# Substitutions in a nanobody modelled against TFB5

The starting design is a 120-residue nanobody (VHH) modelled against the general transcription and DNA repair factor IIH subunit TFB5 from Protostomia. Structures and binding changes alike come from computational prediction, not from the lab. Numbering runs sequentially along each chain and follows no antibody scheme.

Target: MVYVLKGVLVECDPPMKQLLLKLNETKALGETFVLSDLDDSHLFIDSRFVKALQDKIDETMDKIHFPLEASNLESFN

Starting design: DVQLVESGGGLVQPGGSLRLSCAASGDVSGIVLMGWYRQAPGKQRELVATINGRGRTNYADSVKGRFTISRDNAKNTVYLQMNSLRPEDTAVYYCNAHKLVSRTILEEYWGQGTLVTVSS

The two are predicted to dock like this:
Amino acid sequence: MVYVLKGVLVECDPPMKQLLLKLNETKALGETFVLSDLDDSHLFIDSRFVKALQDKIDETMDKIHFPLEASNLESFN
Amino acid sequence: DVQLVESGGGLVQPGGSLRLSCAASGDVSGIVLMGWYRQAPGKQRELVATINGRGRTNYADSVKGRFTISRDNAKNTVYLQMNSLRPEDTAVYYCNAHKLVSRTILEEYWGQGTLVTVSS
Repeated sequence: MVYVLKGVLVECDPPMKQLLLKLNETKALGETFVLSDLDDSHLFIDSRFVKALQDKIDETMDKIHFPLEASNLESFN
Repeated sequence: DVQLVESGGGLVQPGGSLRLSCAASGDVSGIVLMGWYRQAPGKQRELVATINGRGRTNYADSVKGRFTISRDNAKNTVYLQMNSLRPEDTAVYYCNAHKLVSRTILEEYWGQGTLVTVSS
């Protein structure tokens, strides 16, 4: 069984990643938005929540990056 | 497509051990995360453990210290070693894989599940 998830790869430092995970856990944007927790500096985020998340982070700092390619993630093979 | 095949489930007494395996086959390039979820009857599916392409692991609090996820890159296989099993660990265990196709598309694959029953 396969599901195609549409979103955006996010790169951020570990403290910002922990903030995002906390916002996700507490449903601060209304519901969960993290589709995959990939490594210490990468998350895959539901595209429907990207704007709301950017707006919330803009209140403090701009520490979220949207890489153009996924090539810096290590795959199993 | 990717196919995930679990094995190793069964009946075990409390305090016992089991080792689950999940073999990935097909177009496996681009898998960046594999893991195990479980679902007990009448409950929501919950995360148990994940392992990424660099070997970094994460665990649910309820299994830390008792379960270990590991991988064999040569065989595209992940394992879940389950020790000190408790009746509340009884569930169908599902293998999961995330394949990053592009920066905007993630494919999520699920296995068929393997039943683990912990009962005296």

The binder's CDR3 lies along the target's first strand. Binder Arg103, Thr104, Leu106, Glu108 and framework Trp110 form backbone hydrogen bonds with target Leu9, Gly7, Leu5, Tyr3 and Met1, respectively. Binder Ile31, Met34, Arg71 and Val78 surround Phe76 in the target's C-terminal loop, while CDR2 reaches target Leu38, Asp40 and Glu74.

Each round tests substitutions in the baseline, the best design up to that point.

## Round 1: L106V

Leu106 in CDR3 pairs with the backbone of target Leu5 and packs against target Leu5 and Phe44. With valine here, predicted binding is reduced, and the baseline stands. Valine keeps the same partners, so the contacts do not explain the drop, though a shorter side chain may fill this hydrophobic patch less well in this background.

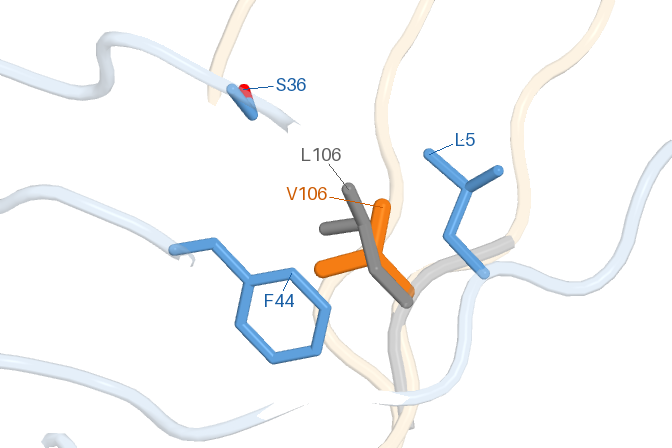
L106V beside target Leu5, Ser36 and Phe44, with the old side chain gray, the new one orange and target residues blue. In every panel, a dashed line is a polar contact in that particular model; the description keeps to bonds found in a majority of the models.

## Round 2: Y109V

Tyr109 in CDR3 rests against target Val2. Predicted binding is essentially unchanged, and the substitution is not kept. Valine reaches Val2 too, suggesting that this small hydrophobic contact needs no aromatic ring.

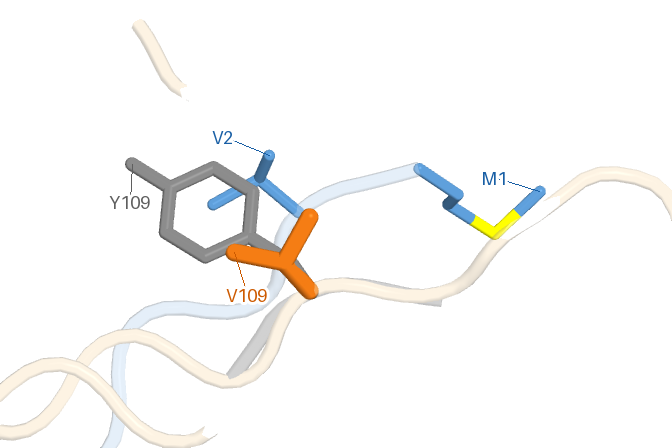
Y109V with target Met1 and Val2.

## Round 3: V32P + L100S + R103Q

Val32 in CDR1 touches target Leu73 and Ser75. In CDR3, Leu100 packs against target Leu9 and Phe44, while Arg103 pairs with the Leu9 backbone and leans on target Leu68. The combination is computed to be unfavorable and is dropped.

Pro32 moves to target Leu38, Ser100 has no lasting contact, and Gln103 keeps only the backbone bond. Binder Ile31 also stops packing on target Phe76, and binder Asn52 loses its bond to the Leu38 backbone. Lost hydrophobic packing is a plausible cause, but no single substitution can be blamed.

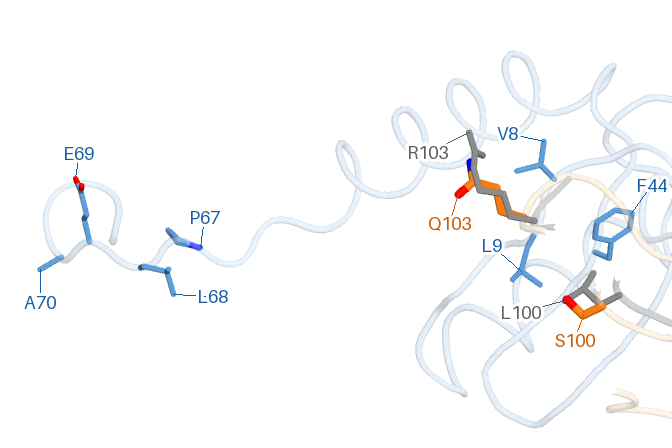
R103Q and L100S with target Val8, Leu9, Phe44 and Pro67 through Ala70.

## Round 4: L33E + L100Y + R103Y

Leu33 in CDR1 only grazes target Ser36, Asp37, Leu38 and Phe76. Leu100 and Arg103 again start on target Leu9, also touching Phe44 and Leu68, respectively. This variant is less likely to bind, by the model, so the baseline stays.

Glu33 hydrogen-bonds to target Ser36 and the Asp37 backbone. Tyr100 shifts to target Ala70 and Leu73, and Tyr103 keeps its backbone bond while packing on target Leu9, Pro67 and Leu68. The new contacts may not offset the cost of placing a carboxylate beside acidic Asp37 or of leaving Phe44.

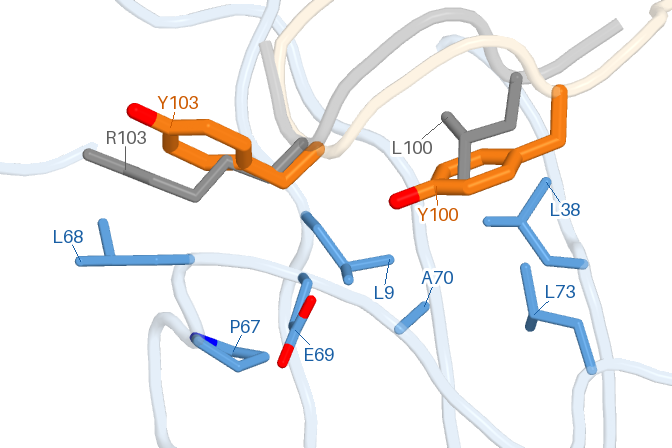
R103Y and L100Y with target Leu9, Leu38, Pro67 through Ala70, and Leu73.

## Round 5: I51S + G53S + Y109L

In CDR2, Ile51 brushes target Phe76 and Gly53 skims target Glu74 through Phe76; Tyr109 contacts target Val2. The model sees little difference in binding, and none of these is retained.

Neither serine holds a contact, and Leu109 still meets Val2. Binder Ile31 loses its hold on Phe76 and binder Val32 leaves Ser75, so these loop contacts appear dispensable in this variant.

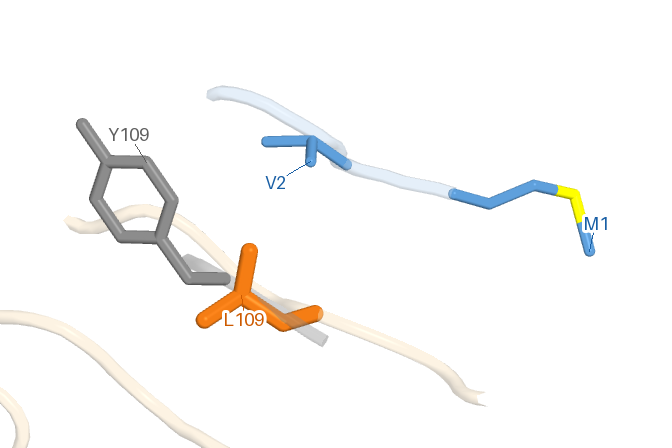
Y109L with target Met1 and Val2.

## Round 6: R56T

Arg56 in CDR2 forms a salt bridge with target Asp40. Threonine leaves predicted binding about the same, and the baseline keeps arginine. Thr56 makes no consistent target contact. The bridge may be worth little because water competes well for charged groups on a surface loop.

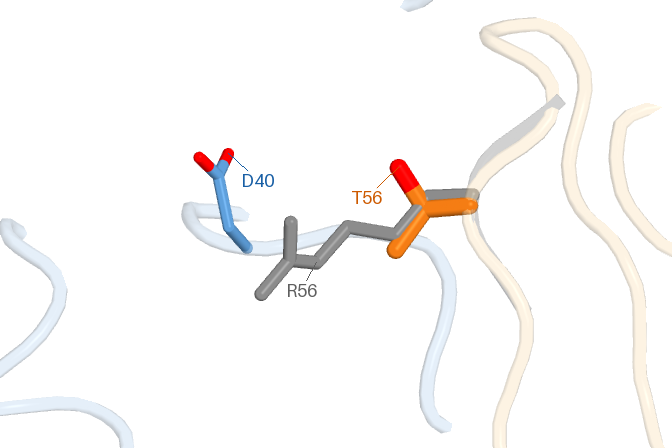
R56T with target Asp40.

## Round 7: L100V

Leu100 lies against target Leu9 and Phe44. Valine is computed to be roughly neutral and is not adopted. It packs against target Leu38 and Leu73 instead, apparently trading one hydrophobic contact surface for another.

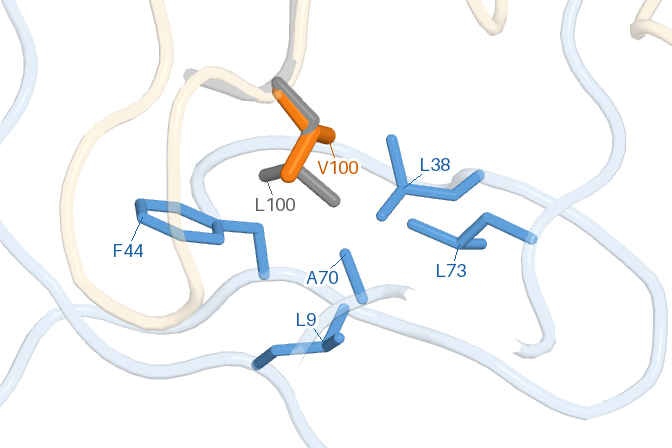
L100V with target Leu9, Leu38, Phe44, Ala70 and Leu73.

## Round 8: V32M

Val32 sits against Leu73 and Ser75 in the target's C-terminal loop. Methionine is predicted to improve binding, and V32M enters the baseline. Met32 packs only on Ser75 here, so added contacts do not account for the gain. Its long, flexible side chain may adapt better to the loop.

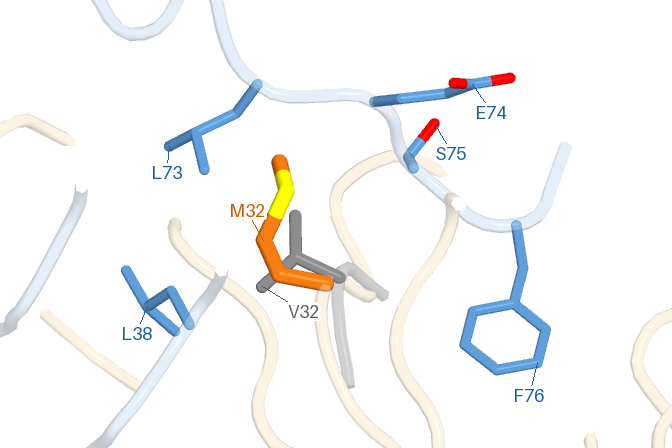
V32M with target Leu38 and Leu73 through Phe76.

## Round 9: L33Y

Leu33 lies just within reach of target Ser36, Asp37, Leu38 and Phe76. Tyrosine makes the design far less likely to bind, by the model, and is discarded. No reliable binding arrangement emerges, so there are no new contacts to read. The ring may be too bulky for this space.

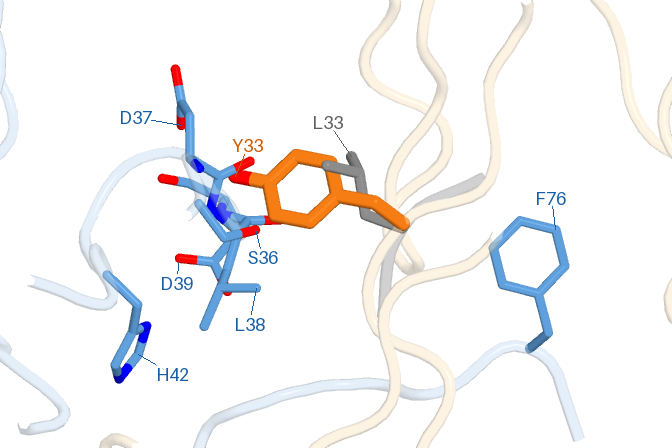
L33Y laid onto the earlier design's pose, with target Ser36 through Asp39, His42 and Phe76.

## Round 10: G30A + I31K + T104I

In CDR1, Gly30 grazes target Ser75, and Ile31 both packs on target Phe76 and bonds to its backbone. Thr104 in CDR3 pairs with target Gly7. Predicted binding is sharply reduced, leaving the baseline in place.

The binder docks differently. Ala30 and Lys31 have no stable contacts, while Ile104 pairs with target Glu11 and packs on target Val10, Leu53 and Ile57. A charge beside Phe76 or a new hydrophobic surface on CDR3 could each encourage the move.

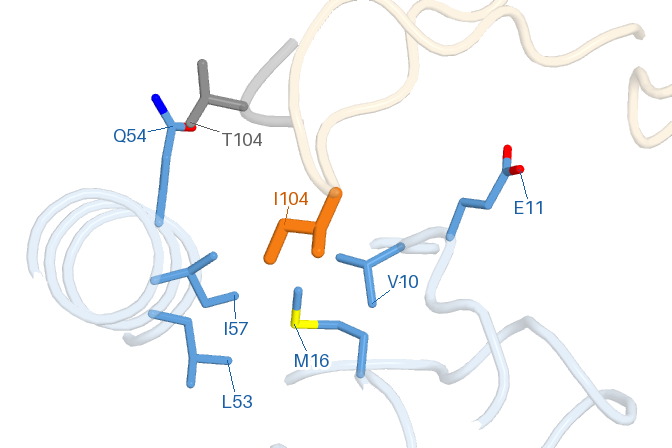
T104I with the old binder laid onto the new pose, showing target Val10, Glu11, Met16, Leu53, Gln54 and Ile57.

## Round 11: V28L + L33V + L106V

Val28 in CDR1 has no regular target contact, Leu33 skims target Ser36 through Leu38 and Phe76, and Leu106 sits on target Leu5 and Phe44. Together the substitutions are computed to be favorable, and all three join the baseline.

The Leu28 backbone hydrogen-bonds to target Asn77, while both valines keep their predecessors' contacts. Binder Asn52 switches its hydrogen bond from the target's Leu38 backbone to Asp40, which binder Arg56 stops packing against. Binder Leu100 and Arg103 gain packing on target Leu38 and Leu9, respectively. Since L106V alone was predicted to impair binding, the gain probably comes from the CDR1 changes or from the combination.

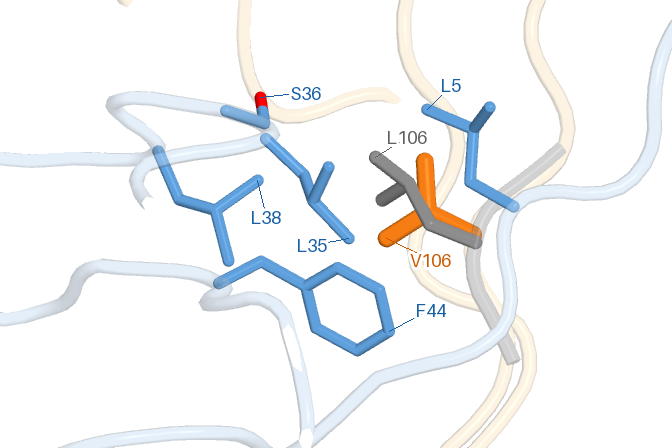
L106V with target Leu5, Leu35, Ser36, Leu38 and Phe44.

## Round 12: R56T + V101K + E107L

Arg56 now only brushes target Asp40. In CDR3, Val101 has no sustained target contact and Glu107 touches target Val2. Predicted binding is improved, and this variant becomes the baseline.

Thr56 packs against Asp40 and hydrogen-bonds to it, Lys101 stays clear of the target, and Leu107 packs on target Val4. Leucine plausibly suits this nonpolar stretch of strand better than glutamate. Threonine, neutral in round 6, may also help in this background, but the contributions cannot be separated.

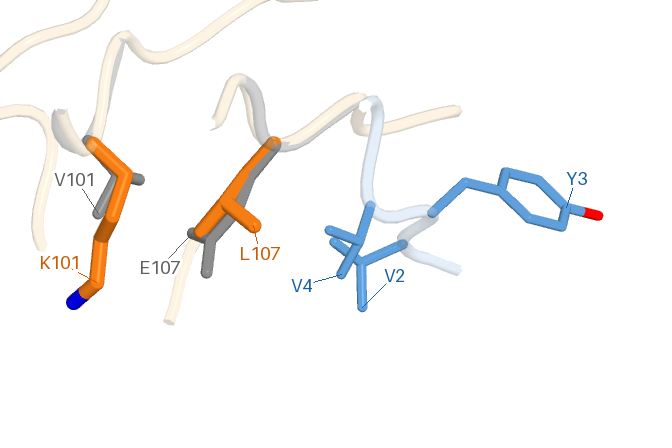
E107L and V101K with target Val2, Tyr3 and Val4.

## Round 13: I51D + E108D + Y109K

Ile51 lightly touches target Phe76, Glu108 pairs with target Tyr3 and packs on target Leu5, and Tyr109 meets target Val2. The set is predicted to impair binding severely and is not kept.

The model cannot place this binder with confidence. Position 51 usually faces a nanobody's core, where a charge is costly. Aspartate is also a poor strand former at 108, and lysine puts a charge near Val2. Any of these could contribute.

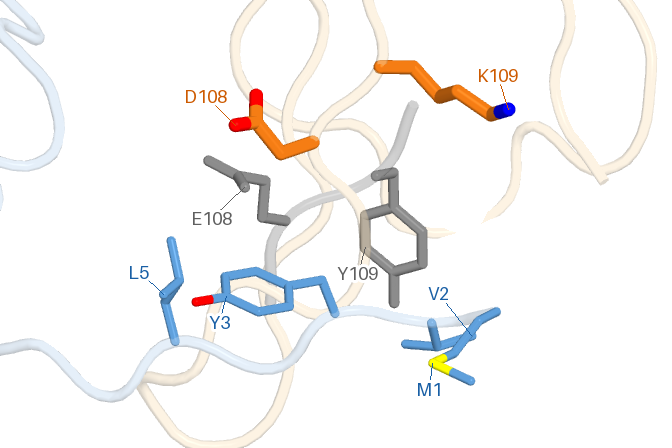
E108D and Y109K with target Met1, Val2, Tyr3 and Leu5.

## Round 14: Y109V

Tyr109 still packs against target Val2 in the current baseline. Predicted binding is again about level, and tyrosine stays. Val109 preserves the contact, although binder Arg54 stops packing on target Glu74. As in round 2, a modest nonpolar side chain seems sufficient.

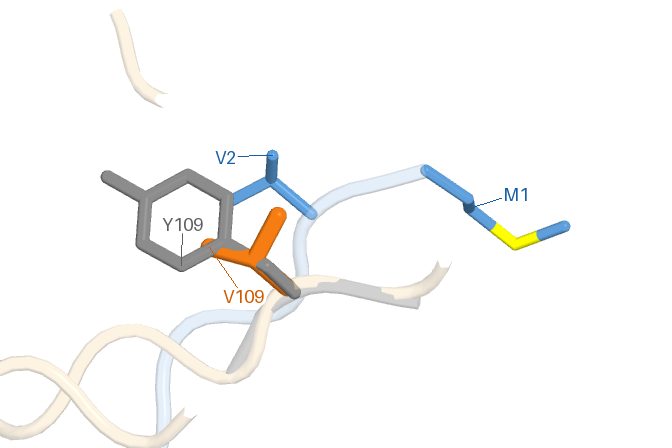
Y109V with target Met1 and Val2.

## Round 15: L100H + T104K + E108L

Leu100 now packs against target Leu9, Phe44 and Leu73. Thr104 and Glu108 pair with target Gly7 and Tyr3, and Glu108 also touches target Leu5. These substitutions are computed to be strongly unfavorable and are set aside.

His100 retains only Leu73, while Lys104 and Leu108 keep the earlier contacts. Polar histidine leaving Leu9 and Phe44 is the visible change, but Val100 left them without penalty, so the contacts explain the size of the drop only in part.

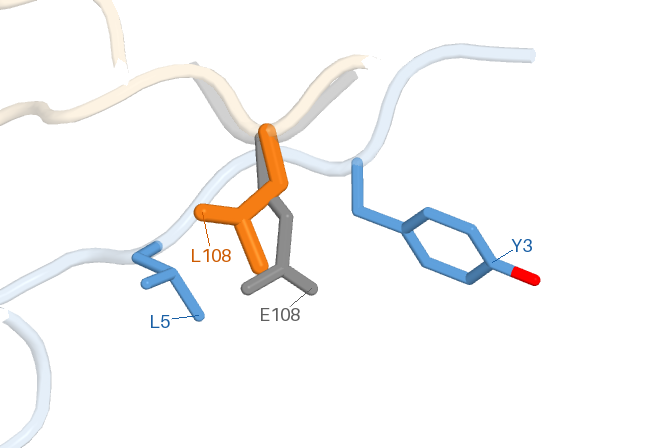
E108L with target Tyr3 and Leu5.

## Round 16: L28V + I51P + L107V

Leu28 bonds through its backbone to target Asn77, Ile51 grazes target Phe76, and Leu107 packs on target Val4. The variant is less likely to bind, by the model, and the baseline holds.

The binder shifts. Val28 loses Asn77, Pro51 just reaches target Asp37, and Val107 only skims target Val2 and Tyr3. Binder Ile31 releases Phe76, binder Met32 leaves target Glu74, and the binder's Asn52 backbone bonds to target Lys17. Proline may distort the base of CDR2, while the shorter side chains may loosen the grip on both ends of the target.

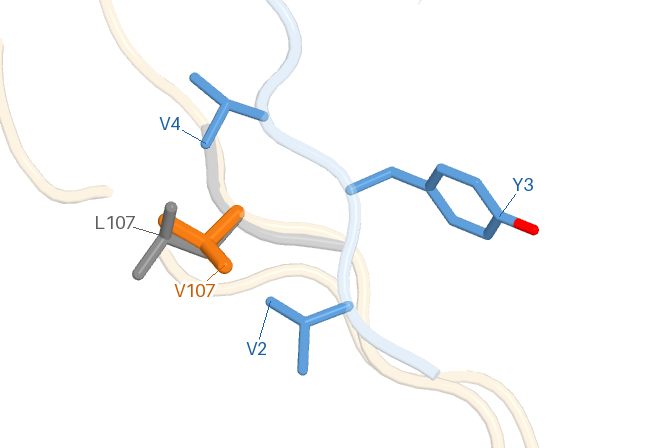
L107V with target Val2, Tyr3 and Val4.

## Round 17: L28F + M32N + V106F

Leu28 holds target Asn77, and Met32 now spans target Leu38, Asp39 and Leu73 through Ser75. Val106 pairs with target Leu5 and packs on Leu5 and Phe44. Predicted binding falls steeply, and the variant is dropped.

No dependable model of the complex results. Asparagine may be too short and polar to replace methionine, and phenylalanine may crowd a site that accommodates leucine or valine.

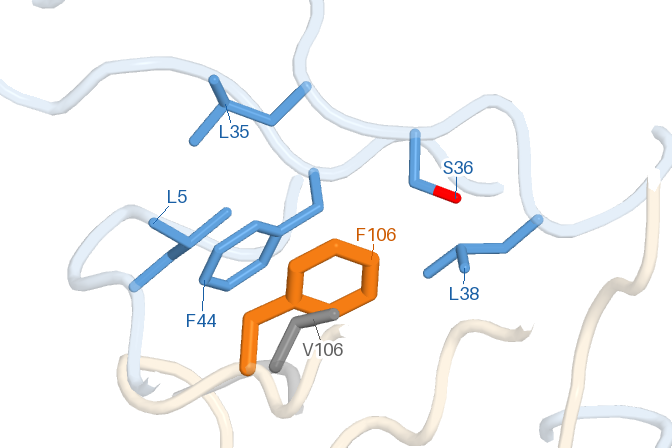
V106F with target Leu5, Leu35, Ser36, Leu38 and Phe44.

## Round 18: R54K + T104W + V106L

Arg54 in CDR2 forms a salt bridge with target Asp40 and packs on target Glu74. Thr104 pairs with target Gly7, and Val106 sits on target Leu5 and Phe44. The combination is predicted to impair binding and is not carried forward.

Lys54 only grazes Asp40, while Trp104 and Leu106 keep the earlier contacts. Binder Met32 loses target Asp39 and Glu74, and binder Asn52 loses Asp39. Lysine may be a poor stand-in for arginine's broad guanidinium group among these acids, though it is not tested alone.

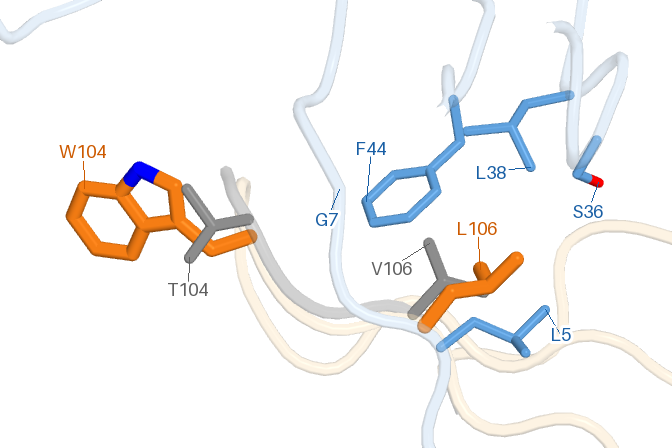
V106L and T104W with target Leu5, Gly7, Ser36, Leu38 and Phe44.

## The final design

The best design overall is the baseline from round 12, carrying V28L + V32M + L33V + R56T + V101K + L106V + E107L. Its predicted binding is greatly improved over the start, and its interface is modelled with confidence.

Final design: DVQLVESGGGLVQPGGSLRLSCAASGDLSGIMVMGWYRQAPGKQRELVATINGRGTTNYADSVKGRFTISRDNAKNTVYLQMNSLRPEDTAVYYCNAHKLKSRTIVLEYWGQGTLVTVSS

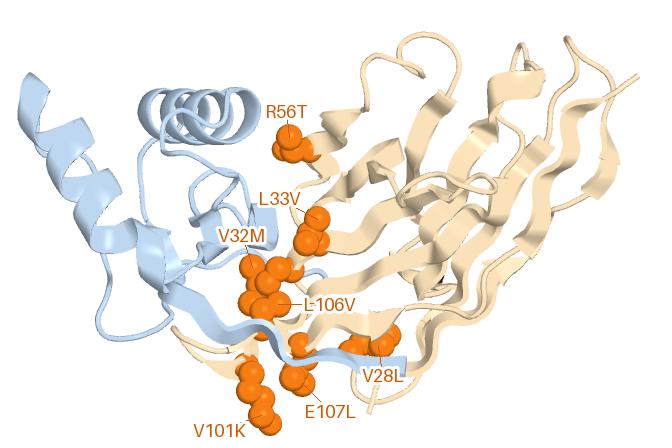
The whole final complex, with the target pale blue, the binder pale orange and side chains that differ from the start as orange spheres.

## What the predictions favor against TFB5

The predictions favor a CDR3 that pairs with the target's first strand through binder positions 103, 104, 106, 108 and 110, backed by aliphatic side chains. Leucine or valine suits position 100, among target Leu9, Leu38, Phe44 and Leu73. Position 106 takes either against target Leu5 and Phe44, with the preference possibly depending on the background. The best design has leucine at 107, on target Val4, while 109 accepts tyrosine or valine, and apparently leucine.

At the target's C-terminal loop, the favored arrangement has binder Ile31, Met34 and Arg71 around Phe76, with Leu28, Met32 and a compact Val33 nearby. V32M is the only substitution shown to improve predicted binding alone. Target Asp40 is met by hydrogen-bond donors, binder Asn52, Arg54 and Thr56, and position 56 needs no positive charge.

The clearest thing to avoid is tyrosine at binder position 33. Evidence from combined substitutions also counsels against polar or aromatic residues at 100, replacing Thr104, phenylalanine at 106, lysine at 31, proline or asparagine at 32, glutamate at 33, and aspartate or proline at 51.